A glutamine on one of the target's helices sits amid leucines and tyrosines, offering a hydrogen-bonding group in a largely hydrophobic site. The target is a bacterial STAS domain-containing protein, and the binder is a 79-residue minibinder. All structures and binding effects described here were computed, and none was measured.

Target sequence: MPTIFCVLGKQGSTMSIDTLALGSEISIRNIQPLYQKLLELLHRVDELILDAGELHKVDTAGAQLLYLFALSCDKRGLKLSWQQAQPAFIAQLTRLGIRIPTLDSDFEKETLNEDNPRS

Starting binder sequence: GWAKVTVNGRKQLLLSQFVPGFLRQYPEGATVDIEPVDDPEAYVRARPDDDPDGRRDAIILSGLANGEFSEDLFADDDQ

Computed backbone of the complex, before any changes:
């Protein structure tokens, strides 16, 4: 009997969650596959986690894609969150003046101000 | 809004709020042309099909600017 798991992922559950690894670079050379994947996920999940743990280079087109994707998630009610955003990536967004609504740079400041209690 | 930004012959469709940051990577003497684009989707659809410099990126950014990730932007409307 073939294994049938596709029924569990998206139907009958309000918790359809996926994680997408963004890779090491988002640029004009690879932006189209990312756009098509994001478009697919926008229609198929209720929550998406963007894993930026390896992401260290983003050009302006990539930054605009991520910004506009975050706006589209908000419009559709898709819960978007990020994990492991690297300082280099955040610095590039800051230089371009781009603020992505779901990517909270203040979270990075709170992490840096994590003086442990010295009791 | 959107703007067509041309620097040294290279064209990009940018959200207007991102233009100052984008231009910072170029020297002060660079030749820059900025043209407002009221309808980015119509702008993209009017471009030649064989434009590897920016057509695909402009199509992606145009679709995102309308607040929709739509497969229809890549549908066979060149029939």
């Amino acid at each position: 009997m073939p294994t049938i798991f596709c029924v569990l992922g998206k139907q009958g559950s309000t918790m359809s969650i996926d994680t997408l690894a963004l890779g090491s670079e988002i640029s004009i050379r690879n932006i189209q596959p990312l756009y098509q994947k994001l478009l697919e996920l926008l229609h198929r999940v209720d929550e998406l986690i963007l894993d930026a743990g390896e992401l260290h280079k983003v050009d302006t087109a990539g930054a605009q894609l991520l910004y506009l994707f975050a706006l589209s998630c908000d419009k559709r009610g898709l819960k978007l969150s990020w994990q492991q955003a690297q300082p280099a990536f955040i610095a590039q967004l800051t230089r371009l003046g781009i603020r992505i609504p779901t990517l909270d740079s203040d979270f990075e400041k709170e992490t840096l101000n994590e003086d442990n209690p010295r009791s | 809004g959107w703007a067509k930004v041309t620097v040294n012959g290279r064209k990009q469709l940018l959200l207007s709020q991102f233009v100052p940051g984008f231009l910072r990577q170029y020297p002060e003497g660079a030749t820059v042309d900025i043209e407002p684009v009221d309808d980015p989707e119509a702008y993209v659809r009017a471009r030649p099909d064989d434009d590897p410099d920016g057509r695909r990126d402009a199509i992606i950014l145009s679709g995102l600017a309308n607040g929709e990730f739509s497969e229809d932007l890549f549908a066979d409307d060149d029939q």

That glutamine is the target's Q64. In the starting model it formed a hydrogen bond with the backbone of binder L15 and lay against binder F18 and L61. The binder's second strand and first helix covered the area around target Y67, while its third and fourth helices ran across target I28, Y35 and L39. Each round mutated the working design, meaning the best binder up to that point, and was compared with it.

Round 1 made L14V/D57A in the starting binder. L14, on the second strand, had grazed target T60 and Q64, and D57, on the third helix, had rested against target I28. Computed binding went up, and the pair entered the working design. V14 only brushed Q64, whereas A57 met both I28 and I31 of the target. Elsewhere, binder L61 gained contact with target L65 and L68, and binder Q25 hydrogen-bonded to target T60, although binder F69 left L65. Removing a charge beside two isoleucines probably helped, but neither mutation was tested alone.

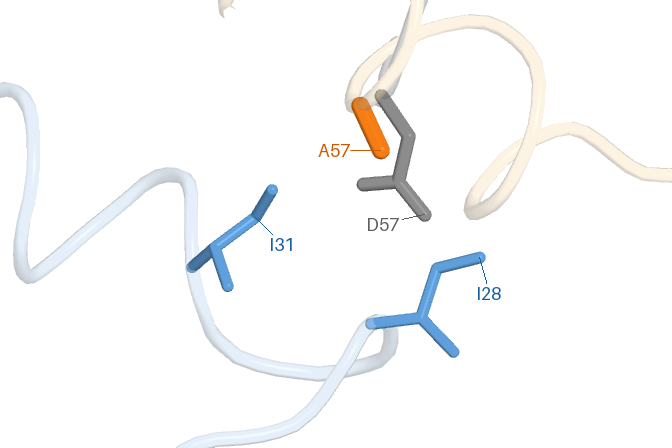
D57A beside target I28 and I31, with the old side chain in gray, the new one in orange and target residues in blue. Each close-up shows one of several predicted models, with close polar atoms joined by dashes; the text counts only contacts that most of the models share.

Round 2 tried V14S/I60S. V14 had lain at the edge of target Q64, while I60 had pressed against target Q32 and Y35. The variant was far less likely to bind, by the model, and was dropped. It could not be placed reliably on the target. Serine is too small and polar to cover a tyrosine ring as isoleucine does, and it may also have made the strand less stable at position 14.

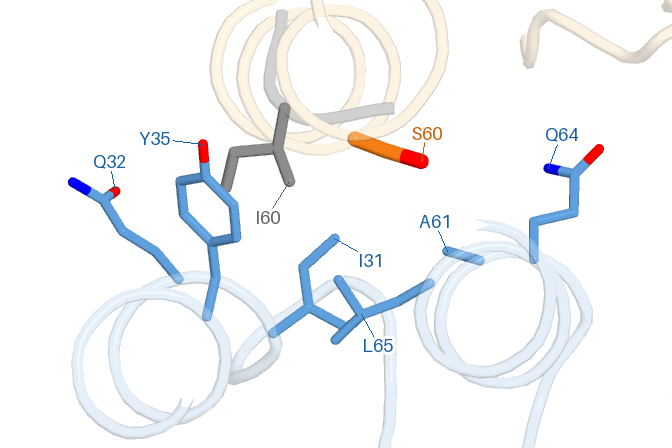
I60S, overlaid on the earlier design's pose, among target I31, Q32, Y35, A61, Q64 and L65.

In round 3, F18Q/F69L replaced two aromatic residues. Binder F18 had sat against target Q64, Y67 and I98, and binder F69 against target L39 and S72. Computed binding fell sharply, so both phenylalanines stayed. No trustworthy arrangement of the complex emerged. Giving up rings in two separate parts of the interface plausibly removed too much hydrophobic surface.

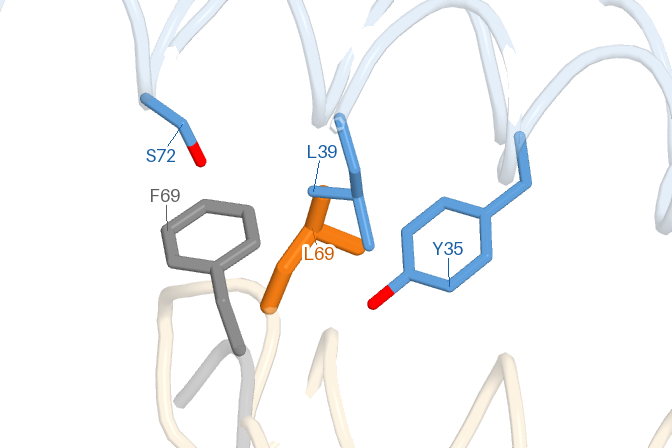
F69L, superimposed on the earlier design's pose, near target Y35, L39 and S72.

Round 4 introduced F18M/I60F, changing the ring that met target Q64, Y67 and I98 and the isoleucine that met target Q32 and Y35. The result was inferior by the score and was set aside. Its modelled position was too uncertain to give contacts. Both replacements were hydrophobic, which suggests that shape also mattered at one or both sites: methionine is more flexible than phenylalanine, and phenylalanine is bulkier than isoleucine.

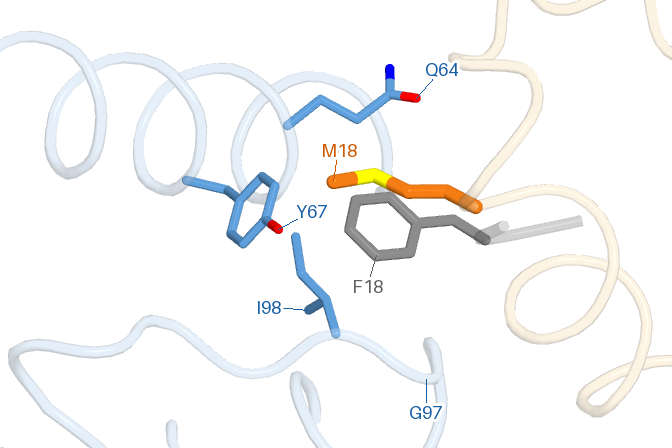
F18M with target Q64, Y67, G97 and I98.

Round 5 tested F18L/L61E. F18 had occupied the patch formed by target Q64, Y67 and I98, and L61 had nestled against target Q64, L65 and L68. The pair was predicted to destabilize the complex and was not kept. L18 reached the same partners as the phenylalanine, but E61 only skimmed target A61 and Q64. The binder shifted, losing its hydrogen bonds from R24 to the target's R95 backbone and from Q25 to target T60. A carboxylate is costly to bury among leucines, making L61E the likelier cause, though the smaller residue at 18 may have contributed.

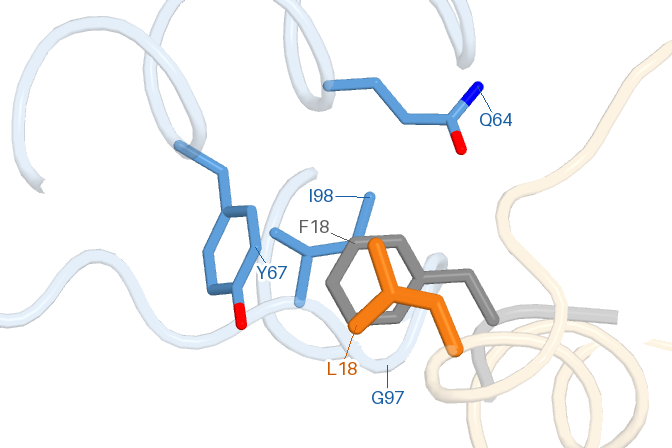
F18L with target Q64, Y67, G97 and I98.

The mutations of round 6 were L15I/R24T. L15 had touched target Y67 and L68 while its backbone bonded to Q64, and R24 had hydrogen-bonded to the backbone of target R95. Computed binding was essentially unchanged, and the working design stood. I15 preserved the leucine's interactions and also leaned on Q64, and T24 kept the bond to R95. Each new residue apparently could do the job of the old one.

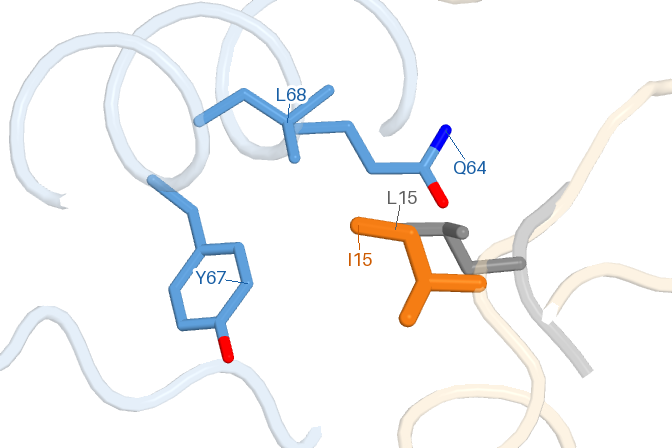
L15I beside target Q64, Y67 and L68.

Round 7 put D53I/A57F into the third helix. D53 had contacted target I28 and R29, and A57 had contacted target I28 and I31. This variant was less likely to bind, by the model, and was discarded. I53 kept I28 but lost R29. F57 additionally reached target A61, yet binder I60 came away from target Q32, and binder Q25 from target L96. The ring may have crowded the helix, or an attraction between aspartate and arginine may have been lost. Extra hydrophobic bulk does not guarantee a better fit.

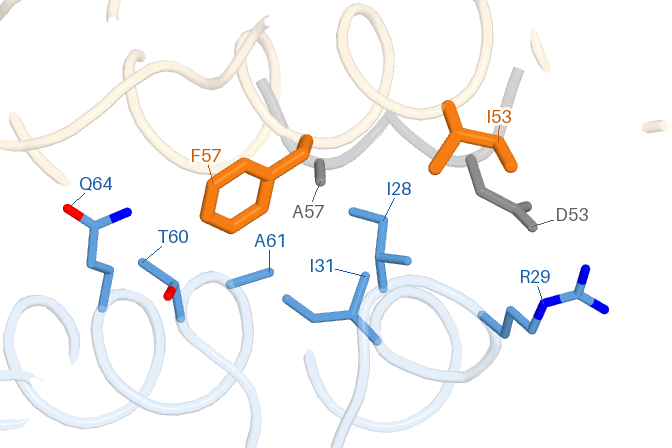
D53I/A57F among target I28, R29, I31, T60, A61 and Q64.

Round 8 altered the first helix with F18R/G21Y. F18 had covered target Q64, Y67 and I98, while G21 had made glancing contact with target R95, L96 and G97. The variant was far inferior by the score and went no further. The model found no dependable binding geometry. A charge on a mostly nonpolar patch could explain this, as could a large ring where there had been no side chain.

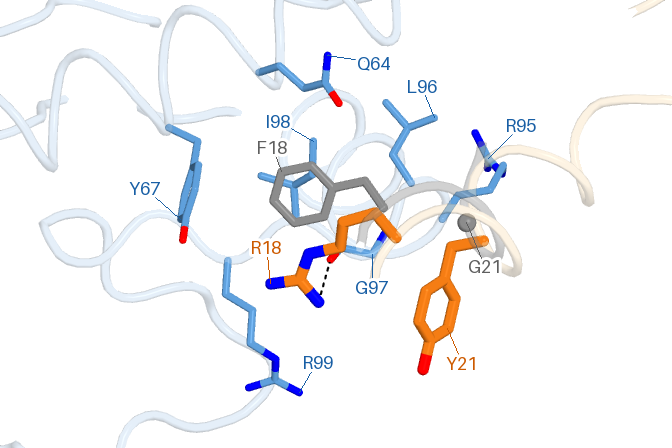
F18R/G21Y with target Q64, Y67 and the stretch from R95 to R99.

Round 9 made the single mutation F74Y in the fourth helix, where the phenylalanine had lain against target Q32 and Y35. Predicted binding held about level, and F74 was retained. The tyrosine contacted target Q36 instead. This position seemed to have enough room to accommodate a hydroxyl by exchanging one set of neighbors for another.

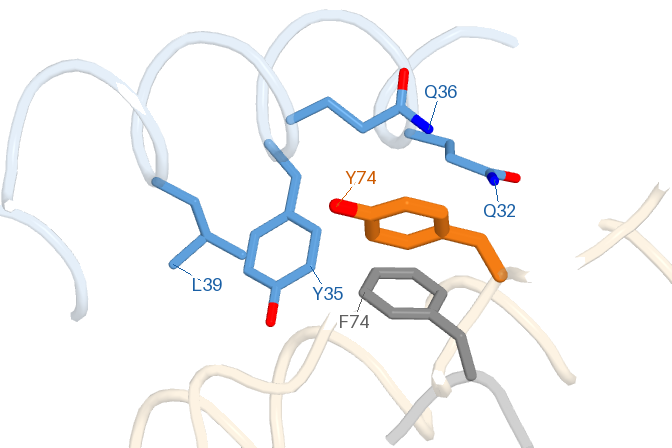
F74Y near target Q32, Y35, Q36 and L39.

In round 10, Q17F replaced a glutamine that had hydrogen-bonded to target Y67. Computed binding went down, so the glutamine remained. F17 lay against the same tyrosine but had no polar group to offer it. Because this mutation came alone, it suggests that the hydrogen bond was worth more here than contact between rings.

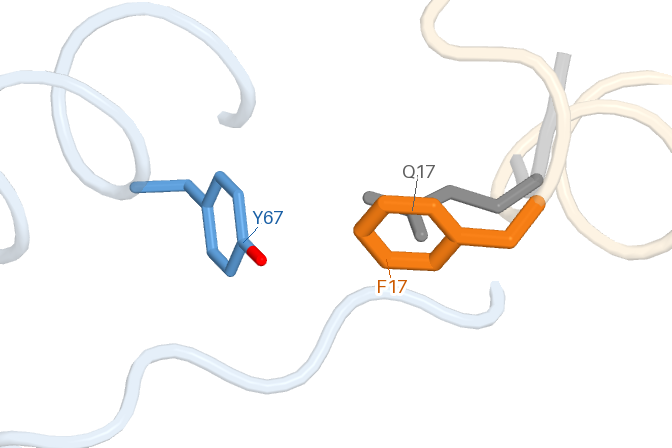
Q17F next to target Y67.

Round 11 tried G63R, at a third-helix position with no consistent target contact. Computed binding rose sharply, and R63 joined the working design. The arginine itself only brushed target Y35. Meanwhile, binder L64 gained contact with target L65 and a backbone hydrogen bond to target S72, and binder Q12 met target T60, while the hydrogen bonds from binder R24 and Q25 disappeared. The arginine's light contact hardly explains so large a gain. Glycine is unfavorable within helices, so replacing it may have steadied the segment carrying I60, L61 and L64.

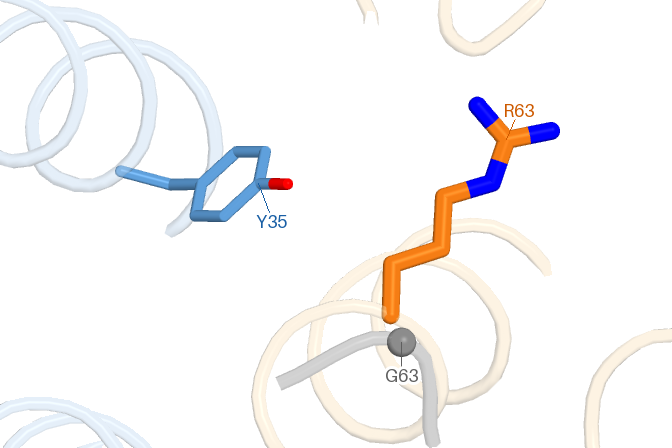
G63R next to target Y35.

Round 12 brought G21L/S70Y. G21 had been just within reach of target R95 and L96, and S70 of target L39. The pair was predicted to stabilize the complex and was carried forward. L21 settled against G97 in a target loop, whereas Y70 still only grazed L39. The contact of binder Q12 with T60 and the bond from binder L64 to S72 were lost. Leucine may have filled a gap while also firming up its helix, but its contribution could not be separated from the tyrosine's.

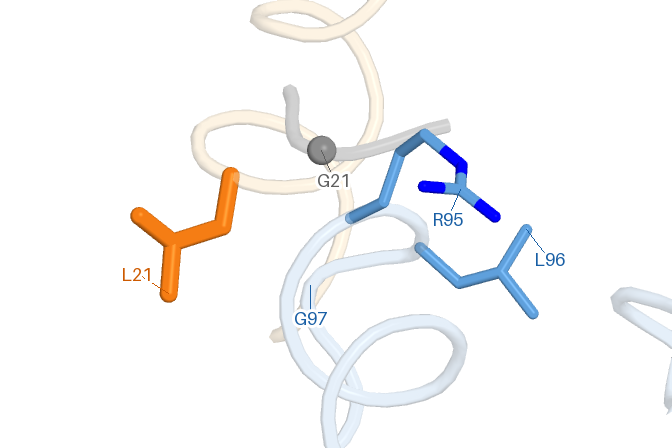
G21L beside target R95, L96 and G97.

Round 13 changed the second strand with V14E/L15Q. V14 had lightly touched target T60 and Q64, and L15 had fitted against target Q64, Y67 and L68, with its backbone bonded to Q64. By the model, the variant was much less likely to bind, and it was rejected. No convincing complex was predicted. Since isoleucine had been tolerated at 15, lost hydrophobic character there is a reasonable explanation, with the new charge at 14 another possibility.

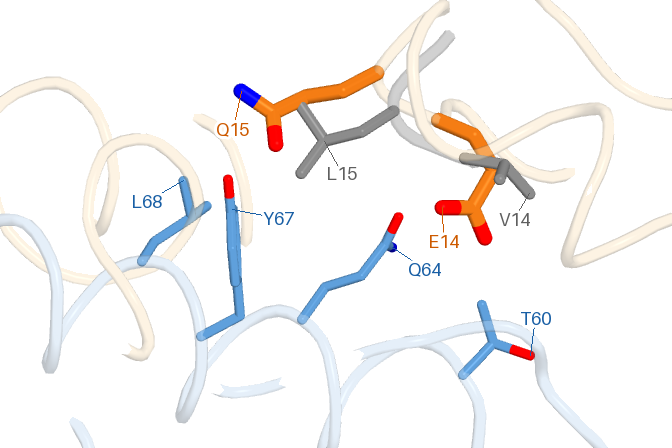
V14E/L15Q, overlaid on the earlier design's pose, with target T60, Q64, Y67 and L68.

Round 14 tested V19A, shortening a first-helix residue that had made no lasting contact with the target. Computed binding dropped steeply, and the valine was kept. A19 had no regular partner on the target either, so contacts do not explain the result. The valine may have supported the binder's own fold, holding neighbors such as F18 in position.

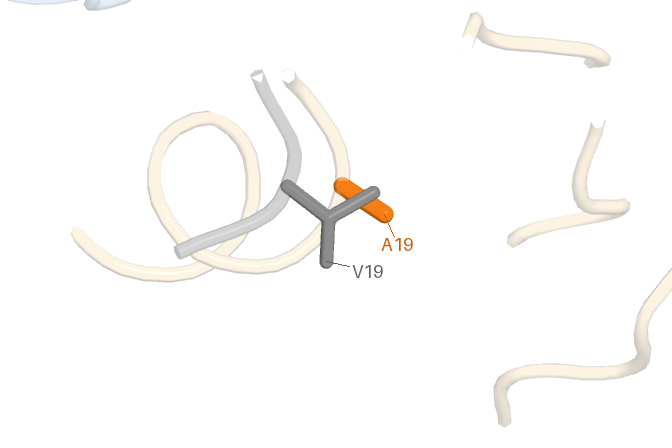
V19A, with no target residue close enough to be drawn.

Round 15 combined Q17T/G54V. Q17 had supplied the hydrogen bond to target Y67, and G54 had skirted target I28. The combination was predicted to destabilize the complex greatly and was not adopted. V54 made fuller contact with I28, but T17 no longer engaged the target. Threonine was probably too short to reach Y67, consistent with the cost of losing that bond in round 10. Both new residues also branch close to the backbone, which tends to disfavor helices.

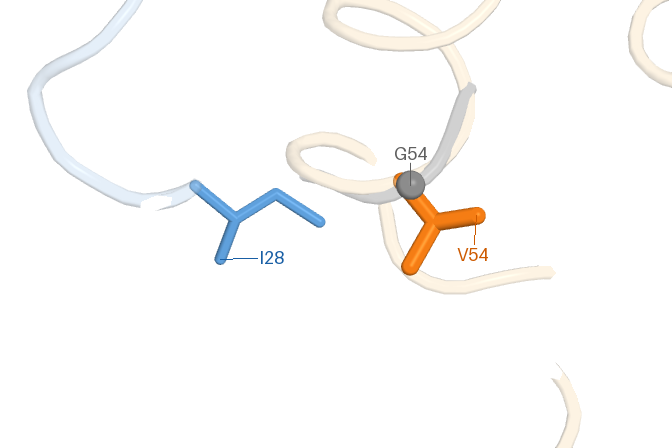
G54V next to target I28.

Round 16 made L61S, replacing the leucine that had rested on target Q64, L65 and L68. The variant proved far inferior by the score, leaving the working design as it was. Its placement on the target was unresolved. Serine presumably left the target's leucines poorly covered, and together with the L61E variant this pointed to a need for a sizable nonpolar side chain at 61.

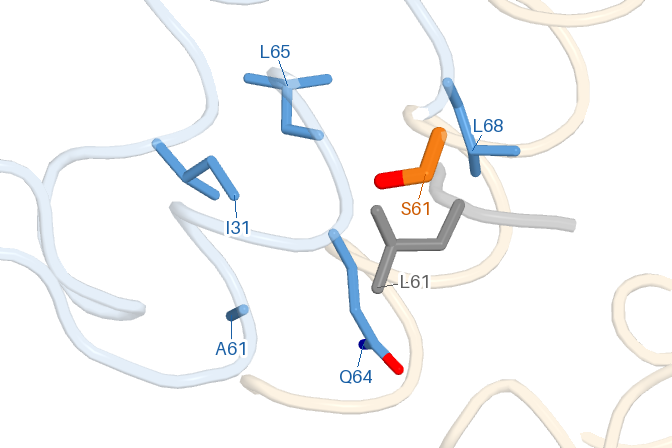
L61S among target I31, A61, Q64, L65 and L68.

The best design overall was the one from round 12, carrying L14V/G21L/D57A/G63R/S70Y. Its computed binding was far above that of the starting binder, and its interface was predicted with confidence.

Final binder sequence: GWAKVTVNGRKQLVLSQFVPLFLRQYPEGATVDIEPVDDPEAYVRARPDDDPDGRRAAIILSRLANGEFYEDLFADDDQ

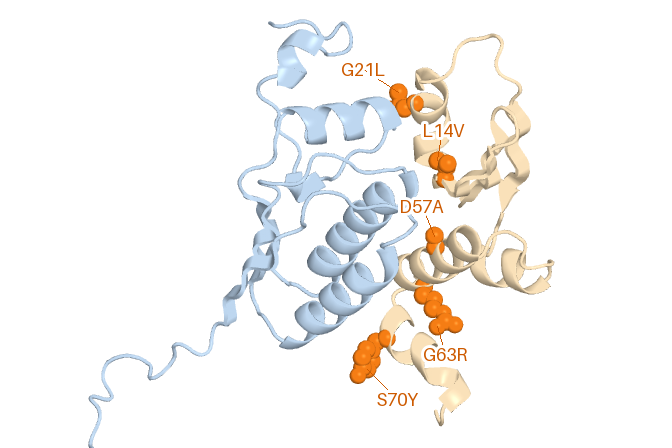
The whole final complex, with the target in pale blue, the binder in pale orange and the side chains that differ from the start as orange spheres.

Against this target, the predictions favored a hydrophobic surface fitted around Q64, with a few well-placed polar groups. In the final model, the backbones of binder L13 and L15 hydrogen-bonded to that glutamine. The clearest side-chain preferences, each supported by a single mutation, were leucine at binder 61 against target L65 and L68, glutamine at 17 to bond with target Y67, and valine at 19, probably for internal support. Paired mutations suggested, less firmly, leucine or isoleucine at 15, phenylalanine at 18 against target Y67 and I98, and isoleucine at 60 against target Y35. Binder L64 and F69 extended the nonpolar surface toward target F69, L39 and L42.

Around this core, the predictions favored arginine over glycine at binder 63 and, as parts of pairs, alanine at 57 and leucine at 21. Threonine at 24 and tyrosine at 74 were tolerated. The changes to avoid, by the model, were polar or charged residues in the hydrophobic center, loss of the hydrogen bond to Y67, and trimming valine 19 merely because it lay off the interface. Large rings at 57 and 60 also appeared only in variants with lower computed binding.